# Designing a minibinder for a methyltransferase

The target is methylated-DNA--[protein]-cysteine S-methyltransferase from Flavobacteriales, possibly a single domain of it.

Target sequence: MEKALYKSPLGWIEICTSTNGVTHIHFIDAPSNPPKKTSPFLDLVVQQLDNYFIQQSKTFSFPLDPSGTDFQLEVWRMLHQIPHGTTLPYLKIAQKFGDIKKVRAIASAIAKNPILIAIPCHRVIGSDRSLVGYSGGLERKRKLLELEGFPKQNSLF

Starting binder: SLREEVEDLQKYLDLRFRNLRRYKRGGPRAFVSLPALESILKFQEKLYKKLKKEVKDHGEFKEDMKELKRRFEKGKKLLKEEQEEEAKKRQ

A model of the two together, with the target as the first chain:
């Protein structure tokens, strides 16, 4: 397991990897003593994240290796297919899953997404266009959507 | 150090081969694509060429560089074959 820290426009991001690929991308508080060691794979991932934030790229080309239940992995795989600049309601994800009664379980799996941004749970919103939730905080979810071309009128105030 | 750079590139090549196998096997745990494998290969090629220049006068790395070259070329060939297979399926 290797780690890198990346100072994004939305705050510090920690990236964790296994021998297969990226296992975690999450926001952290500002580090007091960031590690200096990195790897060729971590350098590639950081470069692609930076390109995303400066709007030079809309896609990521690195392998992911999230851990979870079979149900969580299936949900995250559906999220992974949501293109940059589009959103889907939670209910639509449940319809694609084939069981709209599982919408609460699907929302729980979405909330437990270990790889923010690259598995784009920020692109799942309420049917009323409310943001609902985001493990990195609703302000960050709003800013990610704005970065991807959504207008600020989705703000509730 | 040059020794660490050689070892890092070895590990990076390992990641590439493991992910080609994950891609071919498929399934819900295989979050890997041909564009991802190509991106890794291009970055590996850049690093290999840089390392080759840096170890030019360091004979102690001769066998390591032979093995790195062999593994890089094998990976390049295998990815090309998989890209060609995928192109045939799309016709």
């Amino acid at each position: 397991m290797e780690k890198a820290l990346y100072k994004s426009p939305l705050g510090w991001i920690e990236i964790c990897t296994s021998t297969n690929g990226v296992t975690h991308i999450h926001f952290i508080d500002a580090p007091s003593n960031p590690p200096k060691k990195t790897s060729p794979f971590l350098d590639l991932v950081v470069q692609q994240l930076d390109n995303y934030f400066i709007q030079q790229s809309k896609t990521f080309s690195f392998p992911l290796d999230p851990s979870g239940t079979d149900f969580q992995l299936e949900v995250w795989r559906m999220l992974h297919q949501i293109p940059h600049g589009t959103t889907l309601p939670y209910l639509k994800i449940a319809q694609k899953f084939g069981d709209i009664k599982k919408v609460r379980a699907i929302a729980s799996a979405i909330a437990k997404n270990p790889i923010l941004i690259a598995i784009p749970c920020h692109r799942v919103i309420g049917s009323d266009r409310s943001l609902v939730g985001y493990s990195g905080g609703l302000e960050r979810k709003r800013k990610l959507l704005e970065l991807e071309g959504f207008p600020k009128q989705n703000s509730l105030f | 150090s040059l020794r660490e750079e050689v070892e890092d590139l070895q590990k990076y090549l390992d990641l590439r081969f493991r992910n080609l196998r994950r891609y071919k096997r498929g399934g819900p745990r295989a979050f890997v694509s041909l564009p991802a494998l190509e991106s890794i290969l291009k970055f590996q090629e850049k690093l290999y060429k840089k390392l080759k220049k840096e170890v030019k006068d360091h004979g102690e790395f001769k066998e390591d560089m032979k093995e790195l070259k062999r593994r890089f070329e094998k990976g390049k060939k295998l990815l090309k074959e998989e890209q060609e297979e995928e192109a045939k399926k799309r016709q």

All structures and changes in binding described here are computed predictions, unconfirmed by measurement.

## The binder's first helix

Q: What does Y12->W, in helix 1 of the binder, do to binding?

A: Predicted affinity falls. Tryptophan keeps tyrosine's contacts with the target's P40 and F41 and also reaches L44. However, binder helix 2 loses contacts, including the hydrogen bond from its S39 to target Q48, so the larger ring may unsettle its neighbours.

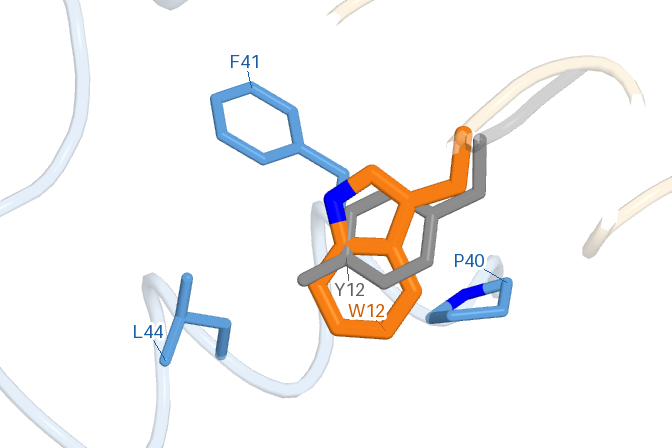
Y12->W beside target P40, F41 and L44, with the old side chain gray, the new one orange and target residues blue. The close-ups each come from a single predicted structure, whose polar contacts are dashed; the discussion ignores those that don't recur across predictions.

Q: How does D8->Y, one turn earlier, compare with the start?

A: This variant is predicted to bind much more weakly. Tyrosine still rests on target P40 and adds a hydrogen bond to target S39, while binder F43 loses touch with target D43. These contacts do not explain so large a drop.

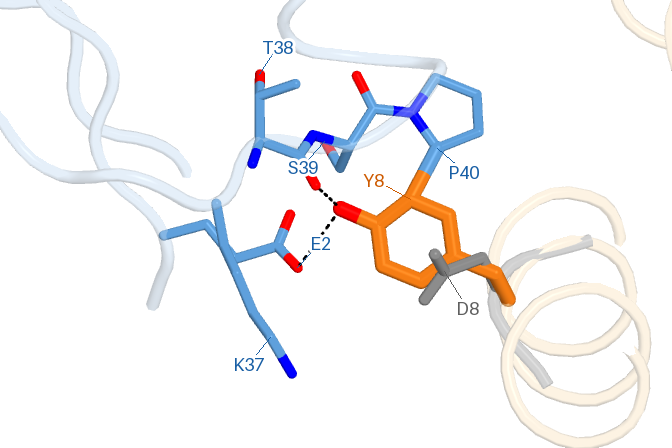
D8->Y near target K37, T38, S39 and P40.

## The loop and helix 2

Q: What follows from R29->Q in the binder's loop?

A: Predicted affinity is lower. Arginine lies against target L73, whereas glutamine only grazes R77, and the backbone of binder A30 loses its hydrogen bond to R77. The longer side chain probably helps seat the loop.

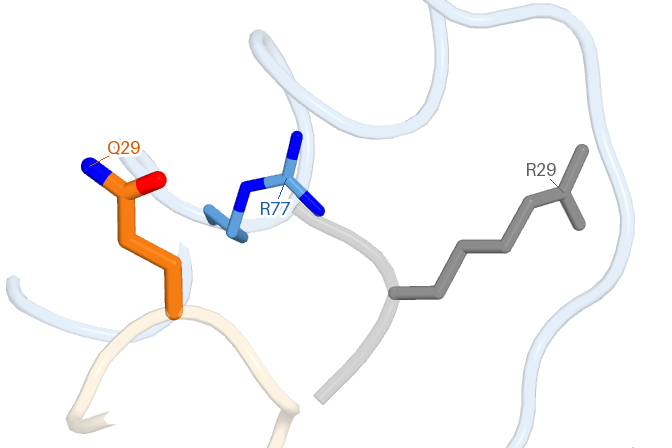
R29->Q near target R77, with the old binder laid onto the new pose.

Q: What about F43->L in helix 2?

A: Predicted affinity is about the same, so the starting design remains the current lead. Leucine keeps phenylalanine's contacts with target P40 and L44 and trades D43 for F41. A ring seems unnecessary here if the side chain stays hydrophobic.

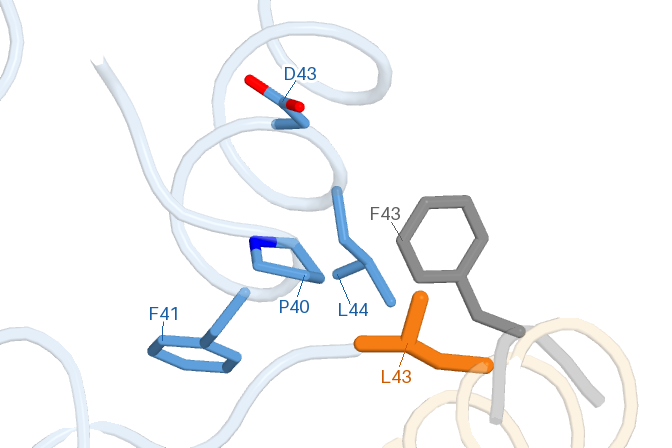
F43->L among target P40, F41, D43 and L44.

Q: How does P28->I + F31->M + I40->V, spanning the loop and helix 2, fare?

A: It is predicted to bind more tightly and becomes the current lead. Where proline only brushes the target, I28 lies against D70, L73 and E74, and its backbone hydrogen-bonds to R77. Binder R29 gains a hydrogen bond to the backbone of target G68.

M31 keeps phenylalanine's backbone hydrogen bond to target L64 and most of its packing, though not W76. V40 sits on target P63 as isoleucine does. A better-seated loop is a plausible explanation, but no single substitution can take the credit.

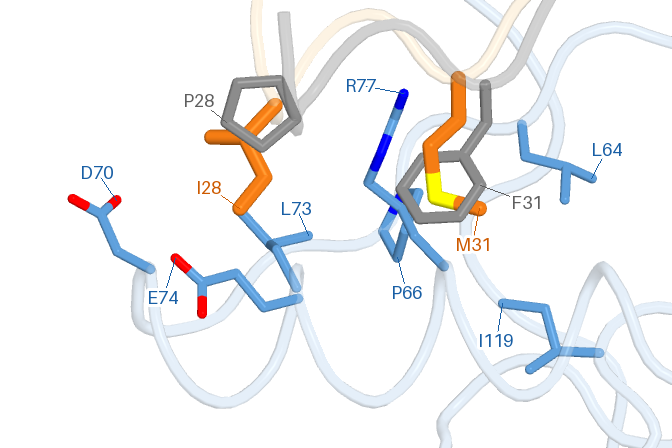
F31->M + P28->I with target L64, P66, D70, L73, E74, R77 and I119.

Q: On this new background, what comes of R29->M + F43->Y + K46->S in the same regions?

A: Predicted affinity falls sharply, and no reliable pose emerges. Methionine cannot reproduce R29's hydrogen bond to target G68 or its salt bridge with D70. Tyrosine brings a hydroxyl to a position beside target P40 and L44, and serine replaces a lysine that only skims target Q47. Their separate effects are unknown.

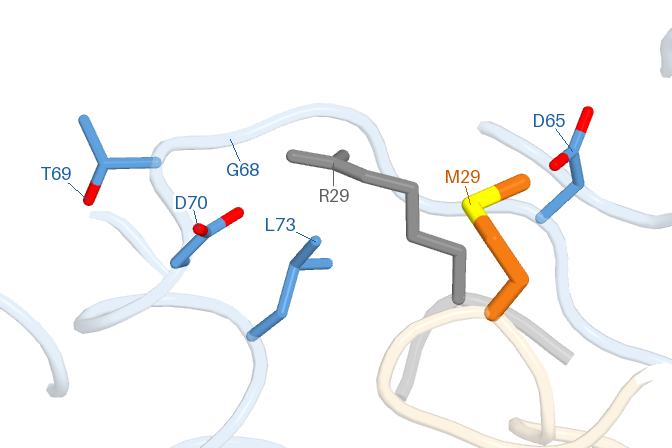
R29->M near target D65, G68, D70 and L73.

Q: What happens with L47->V, further along helix 2?

A: The variant is predicted to bind far worse, and its placement is uncertain. In the current lead, leucine covers target P40. Valine is shorter and less suited to helices, but without a dependable pose the cause remains open.

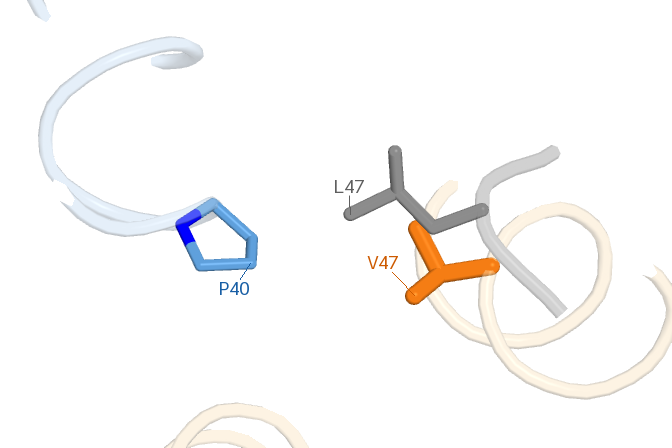
L47->V beside target P40.

## Helices 1 and 2 across the central surface

Q: What is the effect of Y12->H in helix 1?

A: Predicted affinity is much lower. Histidine still touches target P40 and F41, so the contacts alone do not account for this. A smaller, more polar ring may suit that hydrophobic patch poorly.

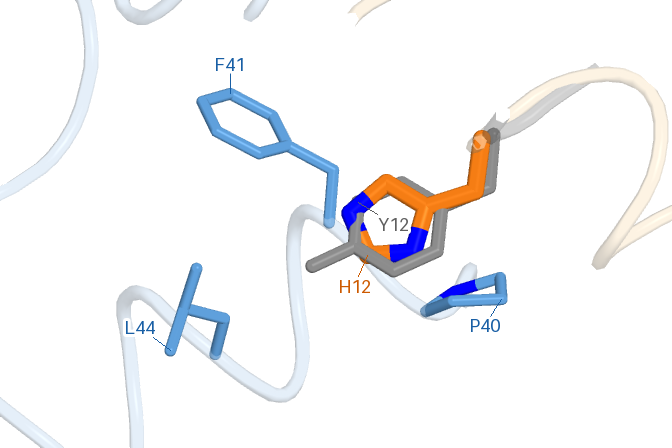
Y12->H beside target P40, F41 and L44.

Q: And Y12->F + A30->H + P35->K, across helix 1, the loop and helix 2?

A: This combination is predicted to bind much more weakly, with no trustworthy pose. Phenylalanine removes only a hydroxyl from the ring facing target P40 and F41. The other substitutions put larger side chains at positions that lightly touch target R77 and S61. Crowding is possible, but the cause is not isolated.

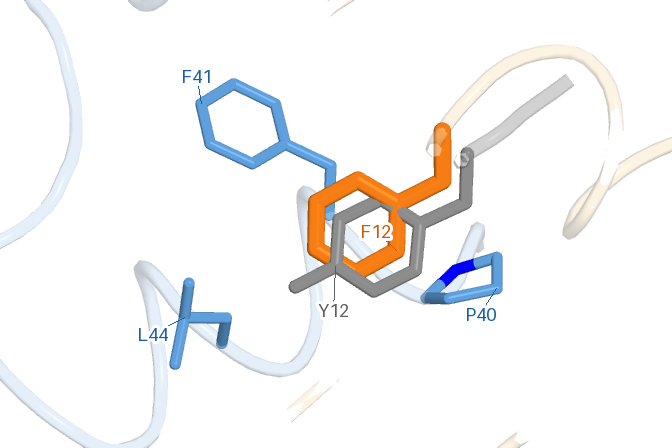
Y12->F beside target P40, F41 and L44.

Q: How does the binder respond to N19->Y in helix 1 + P35->Y + A36->Y in helix 2?

A: Predicted affinity falls steeply, and the complex cannot be modelled with confidence. In the current lead, N19 hydrogen-bonds to the backbone of target N20 and touches P63, P35 grazes S61, and A36 fits against S61 and F62. Tyrosines may be too bulky for this closely fitted area.

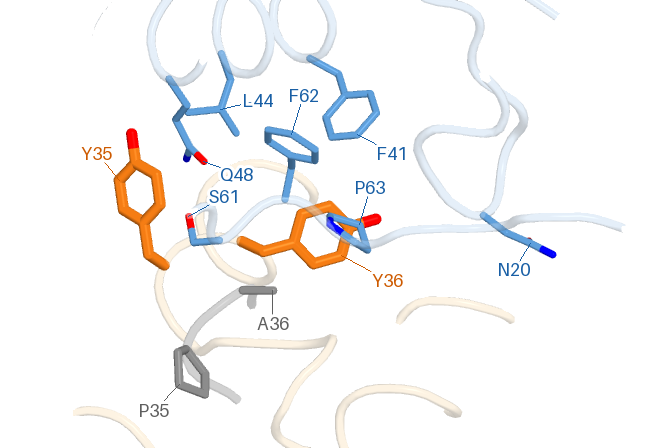
A36->Y + P35->Y near target Q48, S61, F62 and P63.

Q: What does L15->Q do in helix 1?

A: It is predicted to bind far worse. Glutamine keeps leucine's contact with target F41 and also touches N20, while binder I28 loses its backbone hydrogen bond to target R77. A polar amide is probably a poorer partner than leucine for the ring of F41.

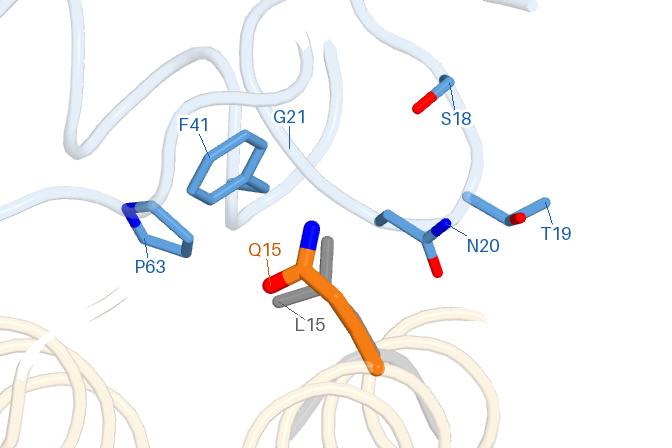
L15->Q near target T19, N20, F41 and P63.

## Helices 2 and 3

Q: Where does Q44->G, in helix 2, leave the design?

A: Predicted affinity rises, and this variant becomes the current lead. Neither glutamine nor glycine makes lasting contact with the target, so the interface offers no explanation. Glycine usually destabilizes helices, though here it might let the binder's helices settle differently.

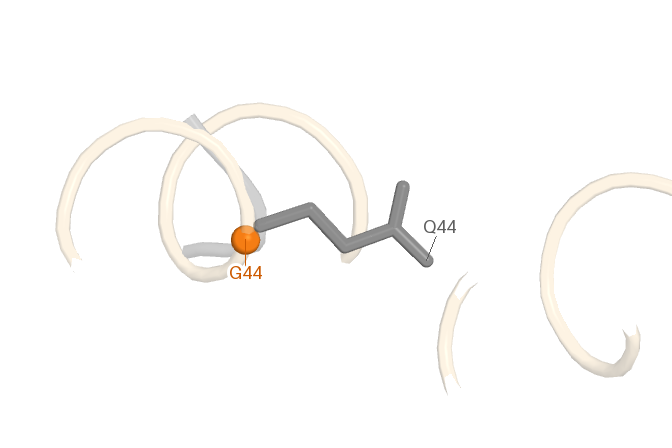
Q44->G, with no target residue close enough to be drawn.

Q: What results from Y12->F + L47->V + E84->K, one in each helix?

A: Predicted affinity is essentially unchanged, and the current lead stays. F12 retains tyrosine's contacts with target P40 and F41, V47 still reaches P40, and position 84 stays off the target. The Y12 hydroxyl thus appears dispensable here. Because L47->V alone causes a large predicted loss on the previous background, its effect seems to depend on context.

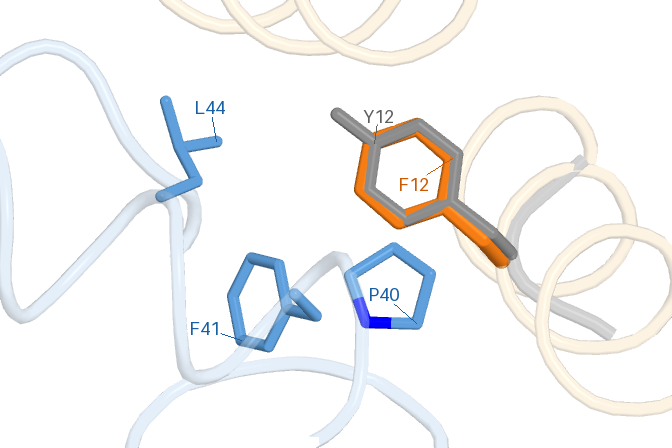
Y12->F with target P40, F41 and L44.

Q: What about E73->K in helix 3?

A: Predicted affinity is far lower, and no convincing pose is found. Binder E73 has no stable contact with the target, so no lost interface contact explains this. Reversing the charge might disturb the binder's own fold.

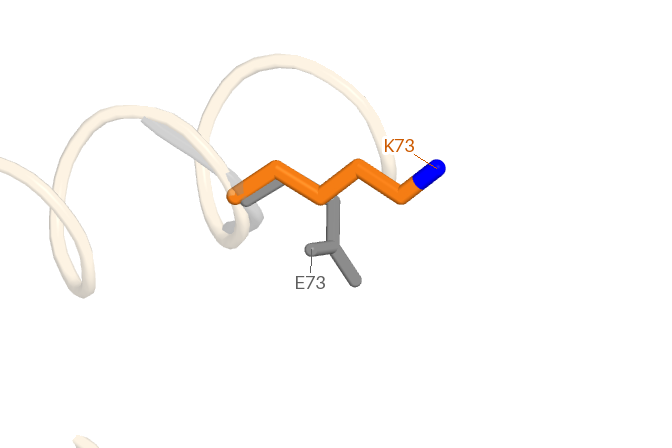
E73->K, with the variant laid onto the earlier design's pose and no target residue near enough to draw.

## The loop beside the target's D70

Q: How does R29->Q behave on the present background?

A: The variant is predicted to bind much worse, and its pose is unresolved. In the current lead, arginine bonds to the backbone of target G68, pairs with D70 and lies on L73. Shorter, uncharged glutamine cannot form that salt bridge, which may be why it costs more than in the starting design.

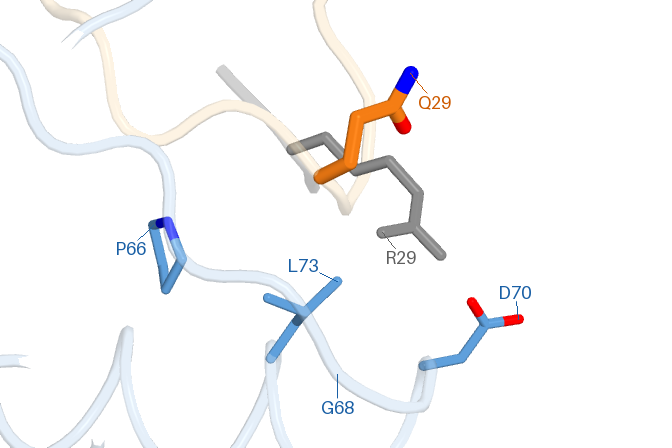
R29->Q near target P66, G68, D70 and L73.

Q: What comes of I28->N + R29->N in the loop + R90->K in helix 3?

A: Predicted affinity falls a long way. N28 keeps the backbone hydrogen bond to target R77 but loses isoleucine's packing on D70, L73 and E74. N29 gives up arginine's bonds to target G68 and D70, and binder R18 and R22 also lose hydrogen bonds. Position 90 stays off the target, so the loop substitutions are the likelier cause.

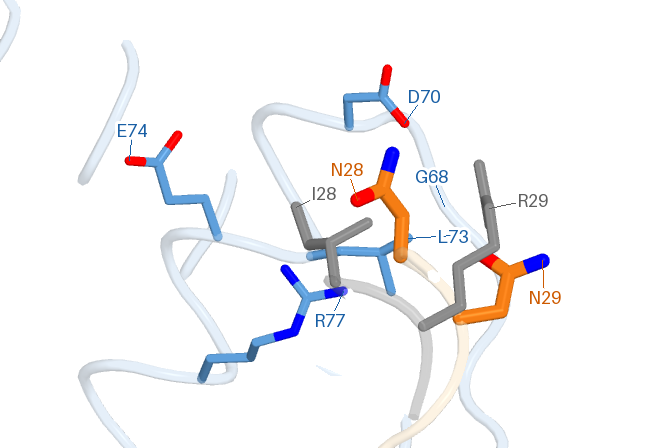
I28->N + R29->N near target G68, D70, L73, E74 and R77.

## What this target wants from a binder

The best design carries P28->I + F31->M + I40->V + Q44->G. It is predicted to bind far more tightly than the start, with a confidently modelled interface.

Final binder: SLREEVEDLQKYLDLRFRNLRRYKRGGIRAMVSLPALESVLKFGEKLYKKLKKEVKDHGEFKEDMKELKRRFEKGKKLLKEEQEEEAKKRQ

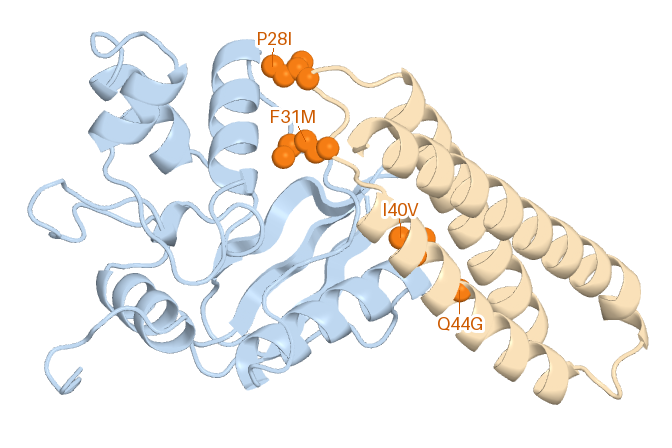
The whole final complex, with the target pale blue, the binder pale orange and side chains that differ from the start as orange spheres.

Around the target's P40, F41 and L44, the predictions favor hydrophobic binder side chains: tyrosine or perhaps phenylalanine at 12, leucine at 15, phenylalanine or leucine at 43, and leucine as the safer choice at 47.

In the binder's loop, they favor arginine at 29, facing target G68, D70 and L73. They also favor I28 and M31, introduced together with V40, which cover the surface around target L73 and R77.

Between these areas, binder R18, N19 and R22 hydrogen-bond to the target's backbone, R22 pairs with target D65, and the small A36 and V40 rest on target S61 to P63. These roles come from the modelled contacts and are not tested one by one.

The predictions disfavor tyrosine at binder position 8, tryptophan or histidine at 12, glutamine at 15, loss of arginine at 29, and tyrosines together at 19, 35 and 36. Away from the interface, they favor G44 and keeping E73, for reasons the contacts do not reveal.